# An antibody Fv against a TfoX N-terminal domain-containing protein

The binder covers two helical stretches and their neighbouring loops on a TfoX N-terminal domain-containing protein from Pseudomonadota. One stretch offers glutamates among small nonpolar residues, while the other offers arginines beside a tryptophan and a proline. All structures and binding outcomes here are computed, not measured.

Target sequence: MTADELAASVRADLAGVGDIREVKMFGGLGFMLNGNMIAAASRRGLLVRVGKDRQHEALAEPGAMEMRGRVMEGYIYVDPPALTGEAVGRWLRPAIAFVQTLPPKLPGQKPPRTKGKRE

Starting Fv: VH: EVQLVQSGAEVKKPGSSVKVSCKASGGTFRDSYYSWVRQAPGQGLEWMGGITPYNGATNYAQKFQGRVTITADESTSTAYMELSSLRSEDTAVYYCARYTYKDSPFSFYIASWGQGTLVTVSS VL: NFMLTQPHSVSESPGKTVTISCTRSSGNSKYNLFYWYQQRPGSAPTTVIYRNSNRPSGVPDRFSGSIDSSSNSASLTISGLKTEDEADYYCQSREGGSYFSVFGGGTKLTVL

A model of the two together, with the target as the first chain:
Amino acid sequence: MTADELAASVRADLAGVGDIREVKMFGGLGFMLNGNMIAAASRRGLLVRVGKDRQHEALAEPGAMEMRGRVMEGYIYVDPPALTGEAVGRWLRPAIAFVQTLPPKLPGQKPPRTKGKRE
Amino acid sequence: EVQLVQSGAEVKKPGSSVKVSCKASGGTFRDSYYSWVRQAPGQGLEWMGGITPYNGATNYAQKFQGRVTITADESTSTAYMELSSLRSEDTAVYYCARYTYKDSPFSFYIASWGQGTLVTVSS
Amino acid sequence: NFMLTQPHSVSESPGKTVTISCTRSSGNSKYNLFYWYQQRPGSAPTTVIYRNSNRPSGVPDRFSGSIDSSSNSASLTISGLKTEDEADYYCQSREGGSYFSVFGGGTKLTVL
Repeated sequence: MTADELAASVRADLAGVGDIREVKMFGGLGFMLNGNMIAAASRRGLLVRVGKDRQHEALAEPGAMEMRGRVMEGYIYVDPPALTGEAVGRWLRPAIAFVQTLPPKLPGQKPPRTKGKRE
Repeated sequence: EVQLVQSGAEVKKPGSSVKVSCKASGGTFRDSYYSWVRQAPGQGLEWMGGITPYNGATNYAQKFQGRVTITADESTSTAYMELSSLRSEDTAVYYCARYTYKDSPFSFYIASWGQGTLVTVSS
Repeated sequence: NFMLTQPHSVSESPGKTVTISCTRSSGNSKYNLFYWYQQRPGSAPTTVIYRNSNRPSGVPDRFSGSIDSSSNSASLTISGLKTEDEADYYCQSREGGSYFSVFGGGTKLTVL
């Protein structure tokens, strides 16, 4: 699955979830729900924001991994070979559930930085 | 819910091969992981390997690497396990098992087991 | 590769509580996940505990699972024992982040 194919799959699975804004990032495409990052698609795989309380639990699943170089609290990557069938949608569900508990960001707030760590 | 029906018992000679089928019904075939587990008479469960039908990716226990081939046919919703170079210690009941997710990755577990297929290897 | 060690057998009286242990040997494990299966004679196994402590729908809450990370072990506890609980019980551990699995040798539970 290419980065563009993954981004298209995420976009399709987020249809109707709410105010989704796409943000270009180095090496990929970020997805914001009400101003909060929920996911990103890149050649490294699917980044999902599952939240601090569920991060350890998520890392136990097949294909889940930490970010290289440092821990981003509340985030995990899902490796491309594990992104099969409805796997993208399955990972987005806990991310949606978590991000929906976050306050919307105020109008006019700057988008998150588009530079990410190089893999 | 998802039911797994396996092929019937087989009697095989040493040195031959066996291919056991596992047909799934009542769910989405390609969106799961299918595992194969065997049980020799009076013995415990032994994991052999599995397959993700979506992309054909396989995982094999080291003990069976080189002798086992696990495949899937999406058009018939059927997983297969083939074991070659059979010997008497391969006499066992062979189970297929389907992992499932409910509504999240955190519900990943074996929700369905096939009824088992007895394979007897004797001269 | 790692191994899982279970007691060969355990027994207890109806209405009492039994605990079955499962100890994982050292190996490449990032996150320990333990699963428990019940197998009655002549039947396929069924899942009674997944991901250390969760019960599939339909499994009575008298079945519980726990882990002890310091000893790299898991326990299946069955309270209020019933005669229908007499079965073989297998633990399974999966390498975190992968599909790779190992089963324990099994424990025969006798309810007397």

Binder residues carry H: for the heavy chain or L: for the light chain, and target residues have no prefix. Numbering is sequential along each chain, and the antibody's binding loops are called CDRs.

## The heavy-chain loops and the acidic patch

Problem 1. How does H:p.Asp31Ser + H:p.Phe106Trp + L:p.Ser98Met compare with the starting design?

Solution. Predicted affinity is far lower, so the starting design stays. Originally, H:Asp31 hydrogen-bonds to the Glu86 backbone, H:Phe106 lies against Arg54, Glu57, Ala58 and Pro94, and L:Ser98 grazes Pro62. Tryptophan may be too bulky for a site between the helices, but the variant cannot be placed reliably, and any of the changes could be responsible.

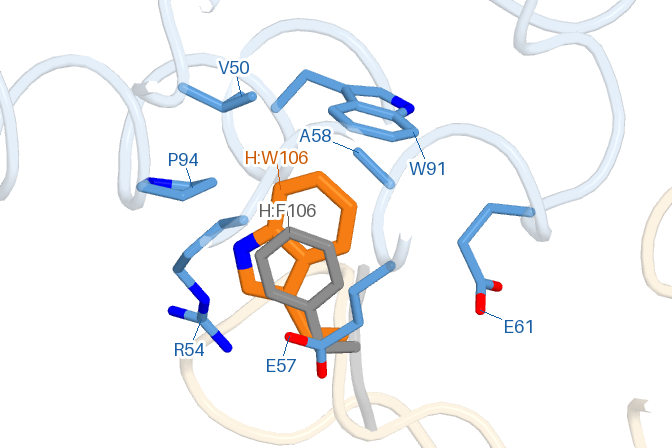
H:p.Phe106Trp is overlaid on the earlier pose near Arg54, Glu57, Ala58 and Pro94, with the old side chain gray, the new one orange and target residues blue. Throughout, dashed lines are the polar contacts of just the one model drawn; the text goes by what most predictions agree on, which may be fewer bonds.

Problem 2. What follows from H:p.Thr52Arg + L:p.Arg51Asn, in CDR-H2 and CDR-L2?

Solution. The pair has lower predicted affinity and is dropped. H:Thr52 only brushes Thr84, whereas L:Arg51 forms salt bridges with Glu57 and Glu61 and hydrogen-bonds to the Glu57 backbone. Neutral asparagine cannot supply that charge pairing. This is a plausible cost, although the new binding geometry is uncertain and H:Arg52 may contribute.

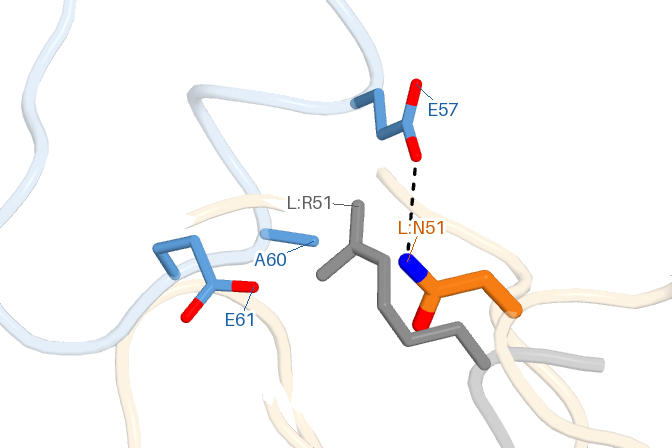
L:p.Arg51Asn is shown with Glu57, Ala60 and Glu61.

Problem 3. What does a larger ring in CDR-H3, H:p.Tyr101Trp, do?

Solution. Predicted affinity is about the same, and tyrosine is retained. Either ring rests against Arg90, so the extra aromatic surface seems to add little, even with a new contact elsewhere between L:Arg51 and Glu57.

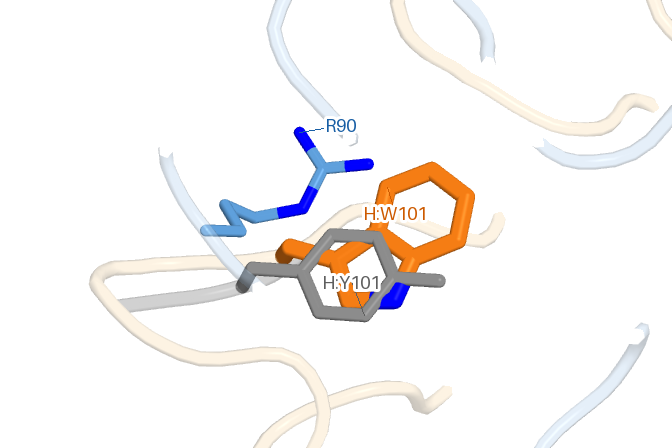
H:p.Tyr101Trp is shown beside Arg90.

Problem 4. How does the binder respond to L:p.Tyr31Leu + L:p.Arg51Glu + L:p.Tyr99Asn, one change in each light-chain CDR?

Solution. Predicted affinity is far lower, and none is kept. In the starting design, L:Tyr31 covers His56, Leu59 and Ala60 and hydrogen-bonds to Glu66, while L:Tyr99 lies on Pro62. Both rings are removed, and the arginine that pairs with Glu57 and Glu61 becomes an acid. Charge repulsion is a reasonable suspect, but the variant has no dependable pose and the causes cannot be separated.

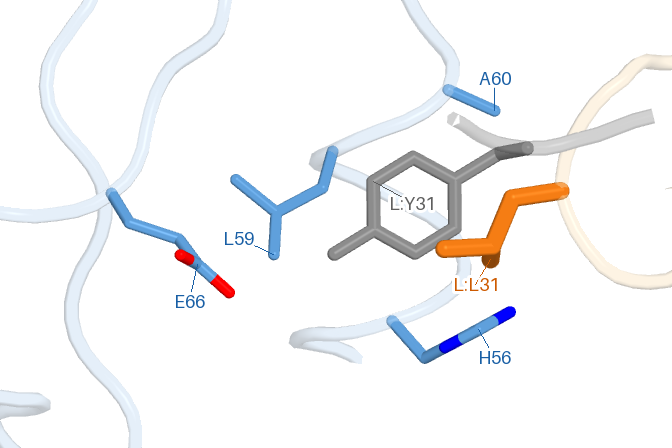
L:p.Tyr31Leu is overlaid on the earlier pose near His56, Leu59, Ala60 and Glu66.

## The CDR-H3 tip and CDR-L1

Problem 5. What is the effect of H:p.Pro105Val in CDR-H3?

Solution. Predicted affinity is higher, making this the best design so far. Proline touches Arg90, Trp91 and Pro94, and valine keeps only the first two. Elsewhere, L:Arg51 settles against Glu57 and H:Asp31 loses its packing with Glu86. These contacts do not clearly explain the gain. Valine may help by freeing the backbone from proline's ring while remaining nonpolar.

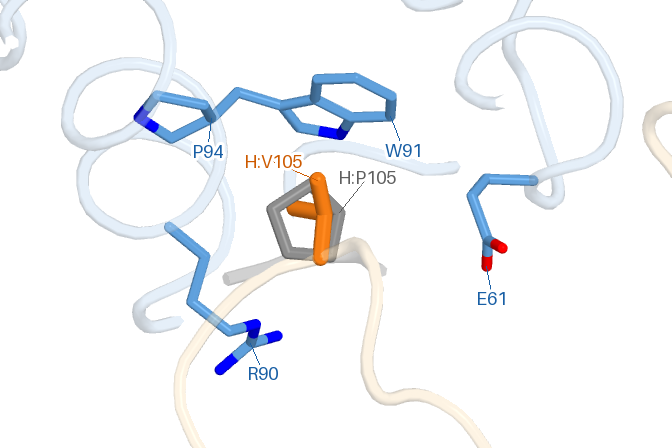
H:p.Pro105Val is shown among Glu61, Arg90, Trp91 and Pro94.

Problem 6. With H:Val105 in place, how does L:p.Tyr31Ile fare?

Solution. It gives lower predicted affinity and is set aside. Isoleucine preserves the contacts with His56 and Leu59 and also reaches Ala60, but it has no hydroxyl to bond with Glu66. Nonpolar contact alone seems not to replace tyrosine's ring and polar tip.

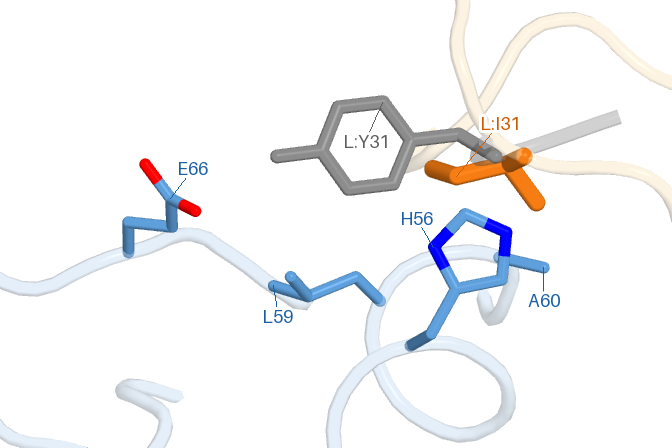
L:p.Tyr31Ile is shown with His56, Leu59, Ala60 and Glu66.

Problem 7. What comes of exchanging small polar residues in H:p.Ser104Thr + L:p.Asn28Ser + L:p.Ser98Thr?

Solution. This design has higher predicted affinity, and all three changes are carried forward. H:Thr104, with its extra methyl group, meets Pro94, whereas serine had no lasting contact. L:Ser28, like the asparagine before it, has no steady partner, and L:Thr98 only skims Ala60 and Pro62.

Nearby, H:Asp103 gains a salt bridge with Arg93, and L:Arg94 bonds to the Ala60 backbone. H:Val105 also forms a backbone-to-backbone hydrogen bond with Arg90. A better-seated CDR-H3 could explain the result, but no single change can take the credit.

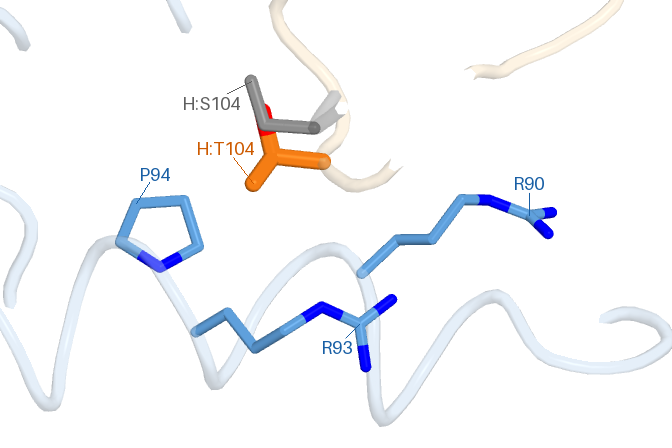
H:p.Ser104Thr is shown near Arg90, Arg93 and Pro94.

Problem 8. Where does H:p.Tyr101His + H:p.Asp103Arg + L:p.Tyr31Ile lead?

Solution. Predicted affinity is lower than for the best design so far, which stands. H:His101 stays against Arg90 and adds a hydrogen bond to it. H:Arg103 keeps the backbone hydrogen bond with Arg93 but replaces a salt bridge with neighbouring positive charges. L:Ile31 retains only His56, losing Leu59, Ala60 and Glu66. Either of the last two changes could outweigh the new bond.

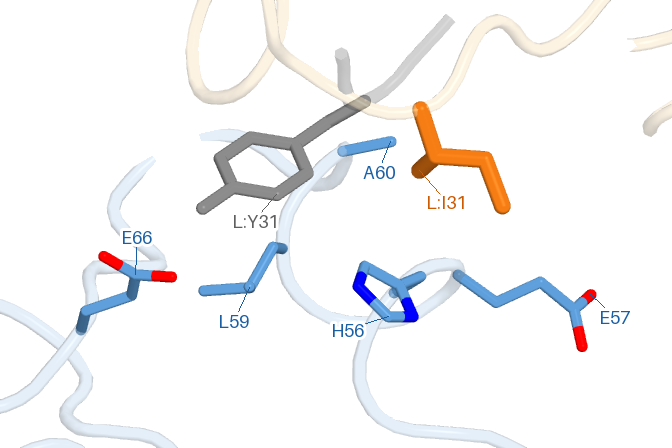
L:p.Tyr31Ile is shown near His56, Glu57, Leu59, Ala60 and Glu66.

Problem 9. What happens with H:p.Tyr101His + H:p.Asp103Arg when L:Tyr31 is left intact?

Solution. Again predicted affinity is lower, and the pair is discarded. The heavy-chain changes thus carry a cost of their own. Histidine touches Arg90, now without a hydrogen bond, and H:Arg103 again sits close to Arg93. Charge reversal is the likelier cause, though neither change is tested alone.

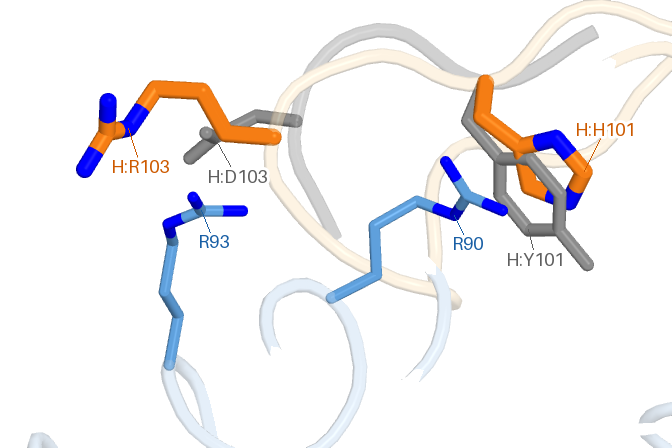
H:p.Tyr101His + H:p.Asp103Arg is shown with Arg90 and Arg93.

## CDR-L3 and the loop around Pro62

Problem 10. What does adding a small side chain through L:p.Gly97Ser do?

Solution. Predicted affinity is far lower, so glycine stays. The backbone of L:Gly97 hydrogen-bonds to the backbones of Leu59, Ala60 and Gly63. Serine loses these bonds and simply rests against Ala60. Also lost are the H:Asp103 salt bridge and the contacts of H:Tyr54 with Gly85 and L:Leu33 with Ala60. Glycine probably permits a close approach or backbone shape that a side chain disturbs.

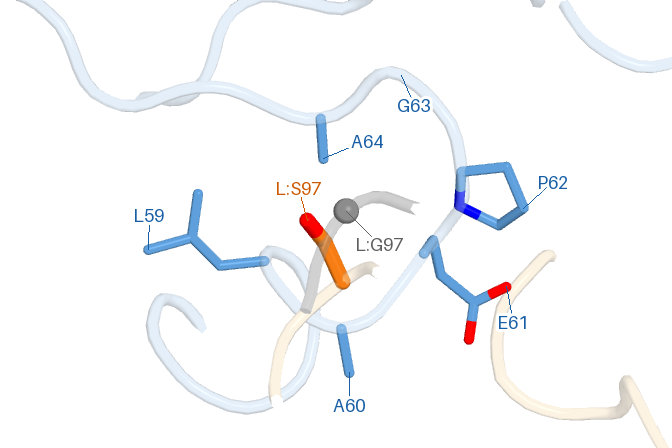
L:p.Gly97Ser is shown beside the target segment from Leu59 to Ala64.

Problem 11. How does L:p.Gly97Asn compare with the best design so far?

Solution. Its predicted affinity is lower, though by less than with serine, and it is not kept. Asparagine also forfeits glycine's backbone bonds and the H:Asp103 salt bridge. However, it contacts Ala60 and Glu61 and hydrogen-bonds to the backbones of Glu61 and Ala64. These new bonds may partly compensate, which would explain why the larger residue costs less.

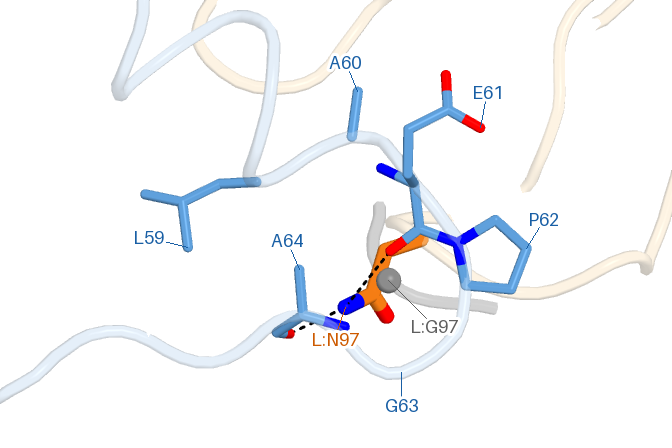
L:p.Gly97Asn is shown beside the target segment from Leu59 to Ala64.

## Along CDR-H3 and across to CDR-H2

Problem 12. What results from H:p.Thr104Ser + H:p.Val105Pro + L:p.Thr98Ser?

Solution. Restoring these starting residues gives far lower predicted affinity, so valine and both threonines remain. H:Ser104 loses hold of Pro94. H:Pro105 touches Arg90 and Pro94 but gives up Trp91 and the backbone bond to Arg90, consistent with proline lacking an amide hydrogen. The salt bridges from H:Asp31 to Arg90 and H:Asp103 to Arg93 also disappear. Only L:Ser28 still differs from the start, which suggests that it cannot sustain the earlier gains alone.

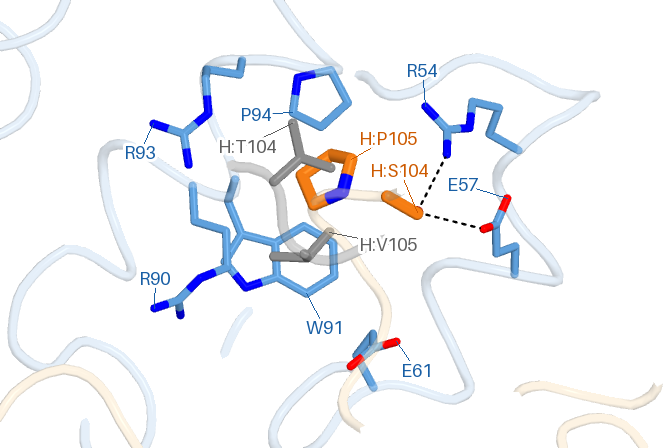
H:p.Thr104Ser + H:p.Val105Pro is shown with target residues including Arg90, Trp91, Arg93 and Pro94.

Problem 13. How does H:p.Phe108His + H:p.Ala111Gly, further along CDR-H3, fare?

Solution. Higher predicted affinity makes this the best design so far. H:Phe108 contacts only Pro62. Histidine keeps that contact, lies against Glu61 and hydrogen-bonds to it, so a polar ring plausibly suits this acidic spot. Neither H:Ala111 nor H:Gly111 steadily touches the target, but an effect on loop shape cannot be excluded.

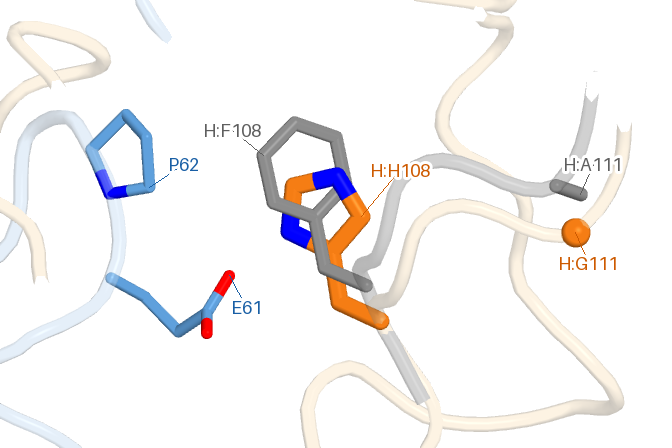
H:p.Phe108His + H:p.Ala111Gly is shown with Glu61 and Pro62.

Problem 14. What is the effect of H:p.Tyr54Lys in CDR-H2?

Solution. Predicted affinity is lower, and tyrosine is kept. Both residues lie against Thr84 and Gly85, so the local contacts do not explain the loss. Further away, H:Asp31 loses its salt bridge with Arg90. L:Arg51 loses its Glu61 salt bridge and Glu57 backbone bond and comes near the positive Arg54. The binder may be shifting as a whole.

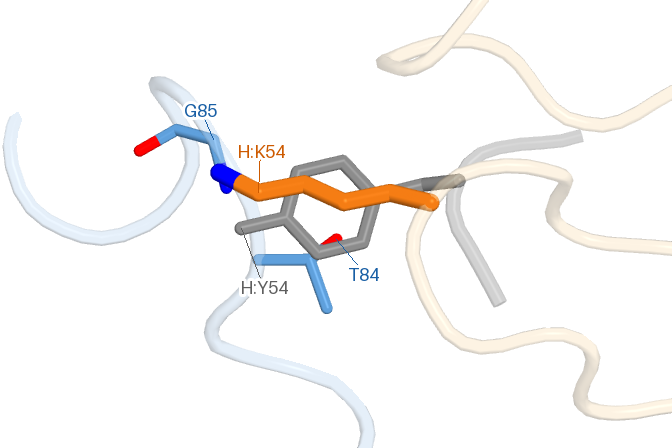
H:p.Tyr54Lys is shown beside Thr84 and Gly85.

## The whole interface

Design 13 is the best overall, with far higher predicted affinity than the start and an interface modelled with moderate confidence. It carries H:p.Ser104Thr + H:p.Pro105Val + H:p.Phe108His + H:p.Ala111Gly + L:p.Asn28Ser + L:p.Ser98Thr.

Final Fv: VH: EVQLVQSGAEVKKPGSSVKVSCKASGGTFRDSYYSWVRQAPGQGLEWMGGITPYNGATNYAQKFQGRVTITADESTSTAYMELSSLRSEDTAVYYCARYTYKDTVFSHYIGSWGQGTLVTVSS VL: NFMLTQPHSVSESPGKTVTISCTRSSGSSKYNLFYWYQQRPGSAPTTVIYRNSNRPSGVPDRFSGSIDSSSNSASLTISGLKTEDEADYYCQSREGGTYFSVFGGGTKLTVL

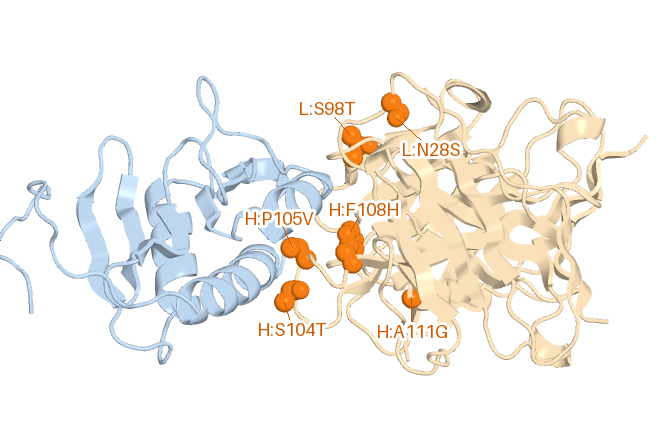
The final complex is shown with the target pale blue, the binder pale orange and side chains that differ from the start as orange spheres.

## What this target wants from a binder

Along the helix from Arg90 to Pro94, the predictions favor H:Val105, which offers a compact nonpolar side chain and a backbone free to hydrogen-bond. They also favor designs with the acids H:Asp31 and H:Asp103 near the target's arginines. Tryptophan serves about as well as H:Tyr101. The best design keeps H:Phe106 between the helices and H:Tyr54 over Thr84 and Gly85.

From Glu57 to Glu66, the favored designs pair the target's acids with L:Arg51 and L:Arg94, retain the aromatic L:Tyr31 and L:Tyr99, and use L:Gly97 for backbone contact. H:His108 by Glu61 and H:Thr104 by Pro94 look useful, although each arrives with other changes.

The predictions argue against replacing L:Gly97 with serine or asparagine, L:Tyr31 with isoleucine, H:Tyr54 with lysine or H:Val105 with proline. Less directly, they discourage removing the positive charge of L:Arg51 or placing one opposite Arg93.